Target, a TfoX N-terminal domain-containing protein from an Actinomycetes bacterium: MAATVEELFEEVATRLVAEGAERGRMLRSEGLKAGGRFFAFAKGHELVVKLPATRVRELVDCGAGEPFRSGGRVMKEWVTLRPSSSGALTHYVAEAREFVL

Starting nanobody, numbered sequentially along the chain: QVQLQESGGGLVQAGGSLRLSCAASEHISSSYSMGWFRQAPGKEREFVAAIDGFLGSTYYADSVKGRFTISRDNAKRTQYLQMSSLKPEDTAVYYCAASPAKIDGNNLSNIAYWGQGTQVTVSS

Backbone model:
């Protein structure tokens, strides 16, 4: 039984909060904030992170990510990912945190 | 369009050392992950080493841990694989890889760019 992305995210979130990140609710999900800005949340097997628009496009173009949609609108600085490991999840969440700081 | 080119392969005696280089034809963001894979005749391409974009963490296959070191020089658009204590079983074509996605041995479909390969042959 493999951990879901949501379960792995909770482990990473706990460590980041100890390092100064904040929790908050976003779209009925528990998310992470830095400097008052949301940068990551997870649901099921999907990780959603905020990154520069060029990074989002690159991740989508290589097949690792899909556009994130809110209200039918594609959010240019958000990408949906399906990391297969805690290491991959940690990598993307850390990058997103740096983007919003 | 990014093109990757390996160099530094060749014939070396067991116990010897080689340094592979991989140059990119144009700038690759420091947020890209870089890595090396290898393929021996009749075998599948396997992960050797990666260096993550952003934080620069390094990862190694168990078979090479302690003997190989990956590094990158973003200013020169080049990554390196320093190979030491080479064994005949390290004989393979070595491929440079780069991707906006994290590189590991579990999902090769996320690799955006592959090099052409360079032969490393380790004689006993």
């Amino acid at each position: 039984m493999a951990a879901t992305v949501e379960e792995l995210f909770e482990e990473v979130a706990t460590r980041l909060v100890a390092e100064g990140a904040e929790r908050g609710r976003m779209l009925r999900s528990e998310g992470l904030k830095a400097g008052g800005r949301f940068f990551a949340f997870a649901k099921g097997h999907e990780l959603v992170v905020k990154l520069p628009a060029t990074r989002v496009r690159e991740l989508v173009d290589c097949g690792a990510g899909e556009p994130f949609r809110s209200g039918g609108r594609v959010m240019k600085e958000w990408v949906t990912l399906r990391p297969s490991s805690s290491g991959a999840l940690t990598h993307y969440v850390a990058e997103a945190r740096e983007f919003v700081l | 369009q990014v093109q990757l080119q390996e160099s530094g392969g060749g014939l070396v005696q067991a116990g010897g050392s080689l340094r592979l280089s991989c140059a990119a034809s144009e700038h690759i963001s420091s947020s890209y992950s870089m890595g090396w894979f290898r393929q021996a005749p009749g075998k599948e391409r396997e992960f050797v080493a990666a260096i993550d974009g952003f934080l620069g963490s390094t990862y190694y296959a168990d078979s090479v841990k302690g003997r190989f070191t990956i590094s990158r020089d973003n200013a020169k658009r080049t990554q390196y694989l320093q190979m030491s204590s080479l064994k005949p079983e390290d004989t393979a074509v070595y491929y440079c890889a780069a991707s906006p996605a994290k590189i590991d041995g579990n999902n090769l479909s996320n690799i955006a760019y592959w090099g052409q390969g360079t032969q490393v042959t380790v004689s006993s």

All structures and outcomes here were computed, and none has been tested experimentally.

## Trial 1: N107D

N107D in the binder's CDR3 came out ahead in the prediction and became the template, the design on which further changes were built. N107 had made no consistent contact, and D107 only grazed target S84. Nearby, binder D104 gained a hydrogen bond to target S85, so the benefit may have been indirect.

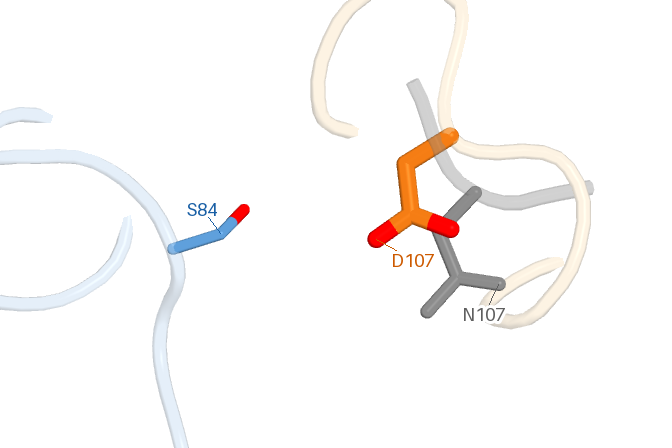
N107D near target S84, with the old side chain gray, the new one orange and target residues blue. The close-ups each come from a single predicted structure, whose polar contacts are dashed; the text follows the consensus of the predictions, so the two can differ.

## Trial 2: K102R/D104R

K102R/D104R, both in CDR3, ranked far worse than the template. K102 had lain against target G87, A88 and H91, with a backbone hydrogen bond to Y92; arginine kept only A88 and H91. R104 lost the aspartate's hydrogen bonds to target S84 and S85. Either loss could have outweighed binder L55's new contact with H91.

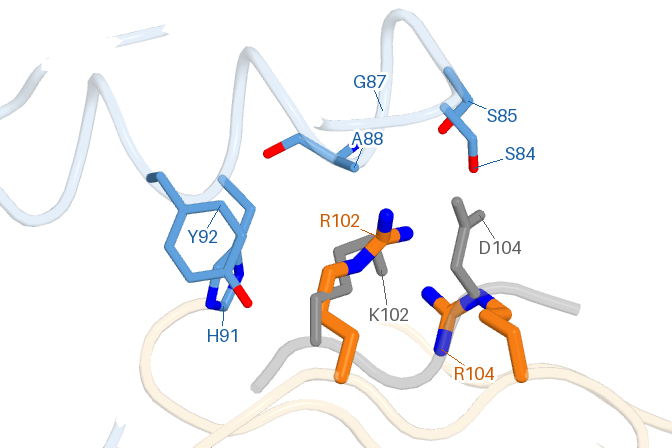
K102R/D104R with target S84, S85, G87, A88, H91 and Y92.

## Trial 3: L55G/S109A

With L55G/S109A, the design fell far behind in the prediction and could not be placed reliably on the target. Binder L55 in CDR2 had only brushed target A94, and S109 in CDR3 had no regular partner, so the contacts did not explain the drop.

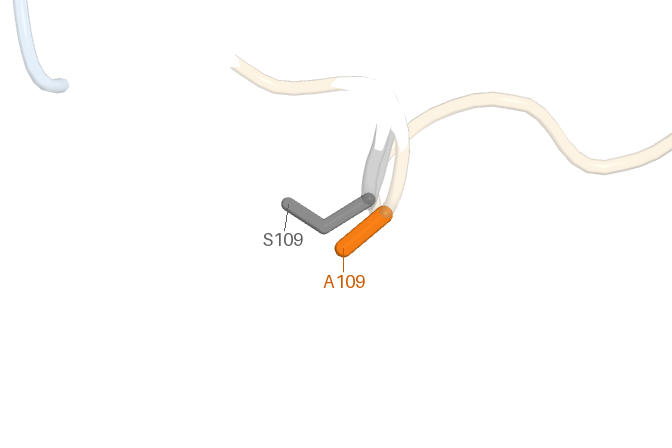
S109A laid onto the template's pose, with no target residue close enough to draw.

## Trial 4: K102F/L108F

K102F/L108F in CDR3 was predicted to bind more tightly and became the template. F102 kept the lysine's contacts and added packing against target Y92, plausibly because a flat ring suited the patch formed by G87, A88, H91 and Y92. Neither leucine nor phenylalanine at 108 engaged the target, though the changes were not tested separately.

Elsewhere, binder Y32 and D52 gained hydrogen bonds to target E58 and H91, respectively, and binder L55 reached target T90. Binder D104 lost its bond to S84.

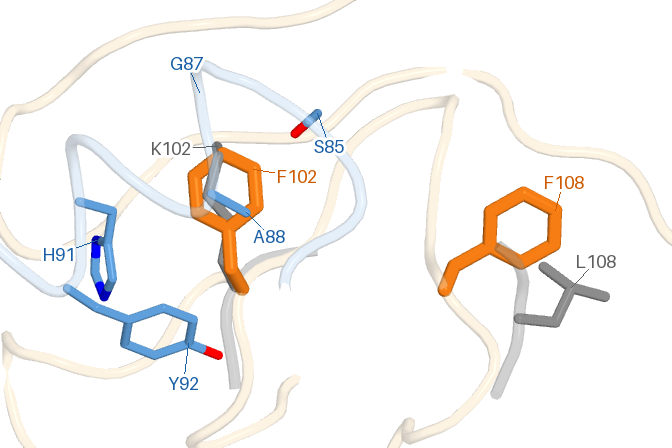
K102F/L108F with target S85, G87, A88, H91 and Y92.

## Trial 5: D52G

D52G in CDR2 ranked about the same, and the template stayed. Glycine gave up the aspartate's hydrogen bond and packing with target H91, and binder L55 lost target T90. Those contacts apparently contributed little on balance.

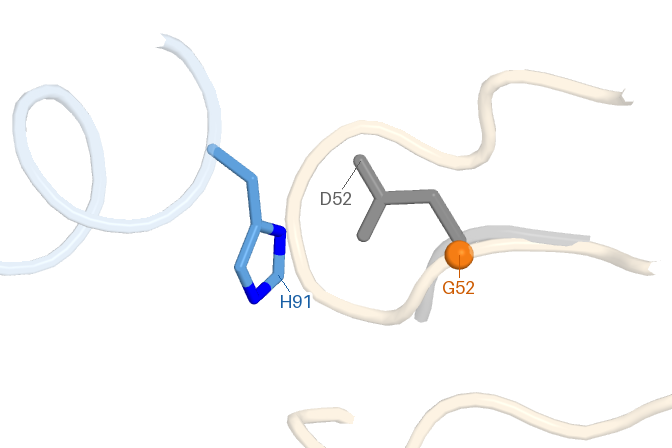
D52G beside target H91.

## Trial 6: F102L

F102L was predicted to bind more weakly than the template. Leucine kept target A88, H91 and the backbone hydrogen bond to Y92, but no longer lay against G87 or Y92. The binder also lost Y32's bond to E58 and L55's contacts with T90 and A94. Hydrophobicity alone seemed insufficient here: the broader ring covered more of the patch.

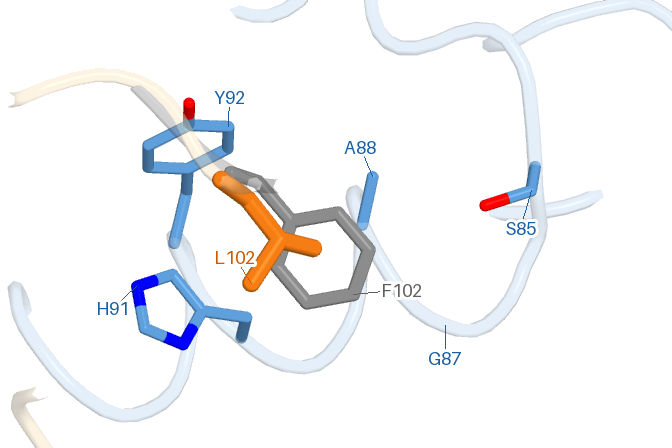
F102L with target G87, A88, H91 and Y92.

## Trial 7: A101W/N110Y

A101W/N110Y in CDR3 ranked far worse, and the model found no dependable binding position. A101 had sat lightly against target L59, C62, A64 and Y92, while N110 had rested on G63 and A64. Large rings may have crowded these spots, though neither change could be blamed alone.

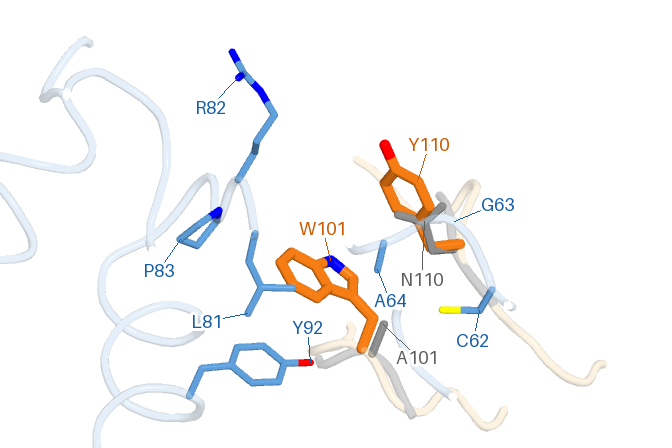
A101W/N110Y near target C62, G63, A64, R82 and Y92.

## Trial 8: L55V/A101P

L55V/A101P came out far behind in the prediction, with its placement on the target uncertain. Binder L55 had contacted target T90 and A94, which the shorter valine might not have reached. Proline at 101 removed a backbone NH and could have distorted CDR3 beside the target surface.

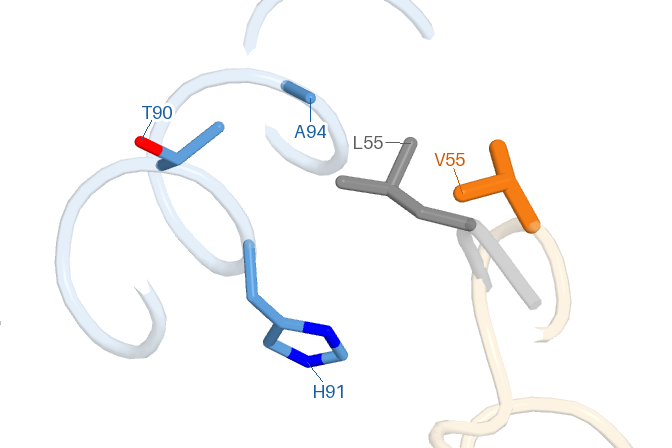
L55V laid onto the template's pose, with target T90, H91 and A94.

## Trial 9: F54Y/F102M

Predicted binding was much weaker with F54Y/F102M. In CDR2, F54 had spread across target A94, E95 and E98; tyrosine hydrogen-bonded to E98 and stayed against it, but left the other two. M102 kept most of the phenylalanine's contacts but lost target G87. The new hydrogen bond apparently did not make up for the reduced packing.

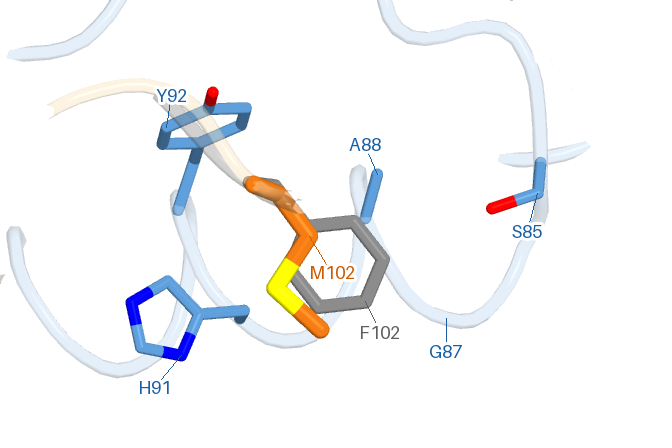
F102M with target G87, A88, H91 and Y92.

## Trial 10: S31D/A101T

S31D/A101T ranked worse than the template. In CDR1, D31 touched target R55 as serine had, but brought a negative charge close to target E95, a likely source of repulsion. T101 kept alanine's light contacts, although its extra bulk may also have mattered. Binder Y32 lost its bond to E58, and binder L55 slipped off T90 and A94.

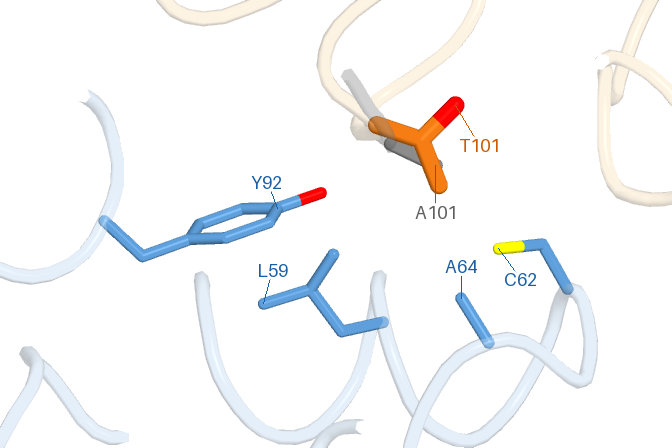
A101T among target L59, C62, A64 and Y92.

## Trial 11: P100F

The single CDR3 change P100F left the design far behind in the prediction. Like proline, phenylalanine contacted target E58 and C62 and made a backbone hydrogen bond to R55. Binder S31 even gained hydrogen bonds to target R55, H91 and E95. However, binder D104 lost target S85 and binder N110 lost A64, suggesting that the loop sat differently without proline's small, rigid ring.

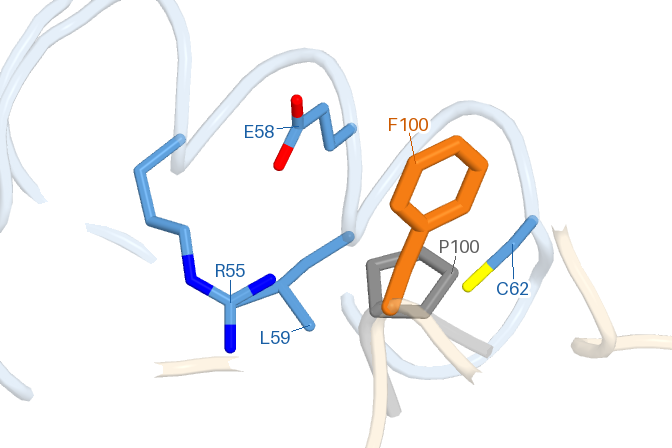
P100F with target R55, E58, L59 and C62.

## Trial 12: S99D/N106S

S99D/N106S in CDR3 ranked far worse and gave no trustworthy model of the complex. S99 had skimmed target C62, and N106 had leaned on target S85. A poorly accommodated charge at 99 or reduced reach at 106 could have been responsible, but the contacts did not settle it.

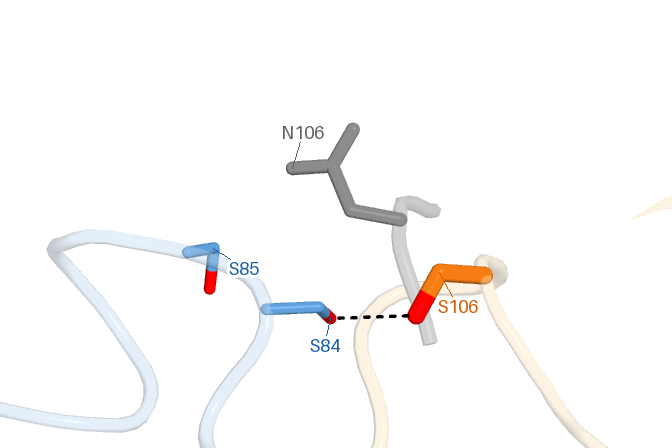
N106S near target S84 and S85.

## Trial 13: S31A/D104N

For S31A/D104N, the model predicted weaker binding. A31 preserved the contact with target R55, whereas N104 lost the aspartate's hydrogen bond to target S85 and only brushed S84 and S85. That made 104 the likelier cause, since a neutral amide generally accepts hydrogen bonds less strongly than a carboxylate.

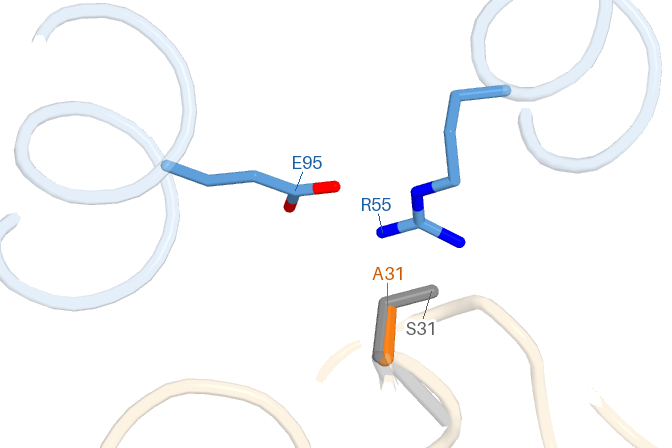
S31A near target R55 and E95.

## Trial 14: S31R/G105D

S31R/G105D came out ahead in the prediction and became the template. R31 still touched target R55, but also lay along E95 and formed salt bridges with E95 and E98. Binder F54 and L55 both gained contact with target H91. Position 105 in CDR3 stayed clear of the target before and after. Charge pairing was the likeliest explanation, consistent with the earlier D31 result, although D105 might have helped shape the loop.

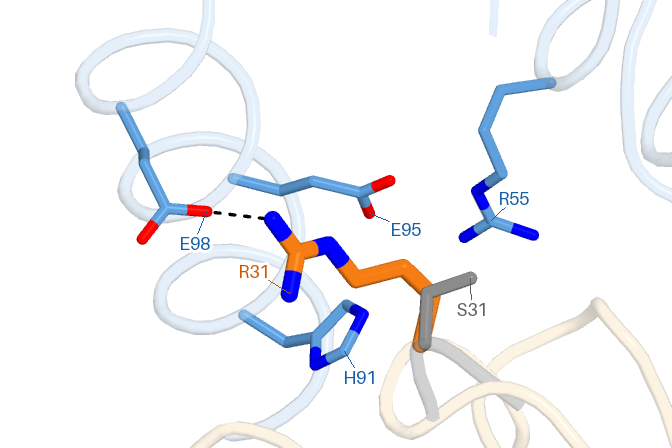
S31R with target R55, H91, E95 and E98.

## Trial 15: L55Y/F102Y

L55Y/F102Y ranked worse than the new template. Y102 reproduced the phenylalanine's contacts, while binder Y55 traded target T90 and H91 for A94. Binder R31 lost its packing against E95, although binder D107 gained a hydrogen bond to the backbone of target S84. This pointed toward position 55 without clearing the added hydroxyl at 102.

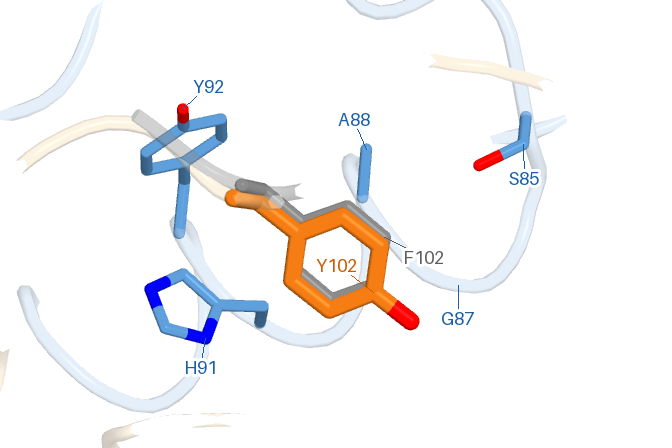
F102Y with target G87, A88, H91 and Y92.

## Trial 16: P100T

P100T was predicted to bind far more weakly. Threonine kept the backbone hydrogen bond to target R55 and the contact with E58, but lost C62. New hydrogen bonds from binder N106 to target S84 did not rescue it. As with P100F, losing proline's backbone constraint may have been the main cost.

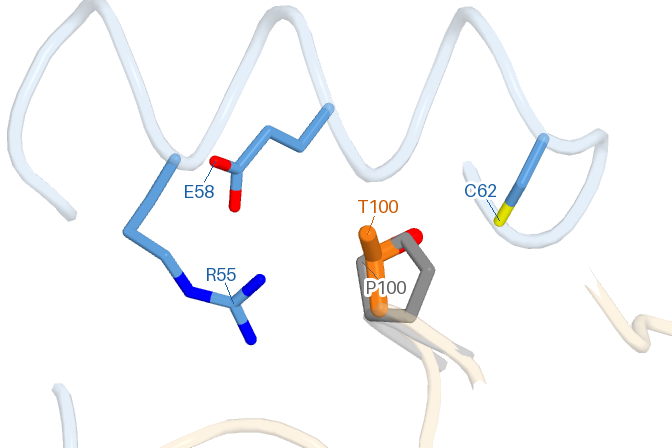
P100T with target R55, E58 and C62.

## What the target wants

The best design came from trial 14, carried S31R/K102F/G105D/N107D/L108F, and ranked far better than the start, with a confidently modelled interface.

Final sequence: QVQLQESGGGLVQAGGSLRLSCAASEHISSRYSMGWFRQAPGKEREFVAAIDGFLGSTYYADSVKGRFTISRDNAKRTQYLQMSSLKPEDTAVYYCAASPAFIDDNDFSNIAYWGQGTQVTVSS

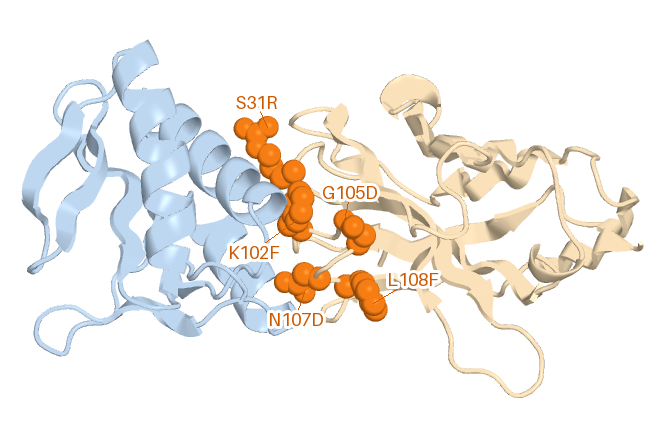
The final complex, with the target pale blue, the binder pale orange and side chains that differ from the start as orange spheres.

In CDR3, the predictions favor proline at 100 against target E58 and C62, and phenylalanine at 102 across G87, A88, H91 and Y92. Single changes supported both choices. They also favor aspartate at 107, and aspartate at 104 to hydrogen-bond with target S85. With less certainty, they favor a small alanine at 101 and keeping N110 against target A64.

In CDR1, the predictions favor a long, positive side chain at 31 to pair with target E95 and E98, while Y32 bonds to E58. In CDR2, they favor hydrophobic F54 and L55 along the target helix from T90 to E98; D52 appeared dispensable.

The predictions argue against replacing P100 or putting a non-aromatic residue at 102. From paired changes, they also caution against bulk at 101, a negative charge at 31, losing the carboxylate at 104 and swapping the leucine at 55. Extra hydrogen bonds did not help the ranking when packing was lost elsewhere.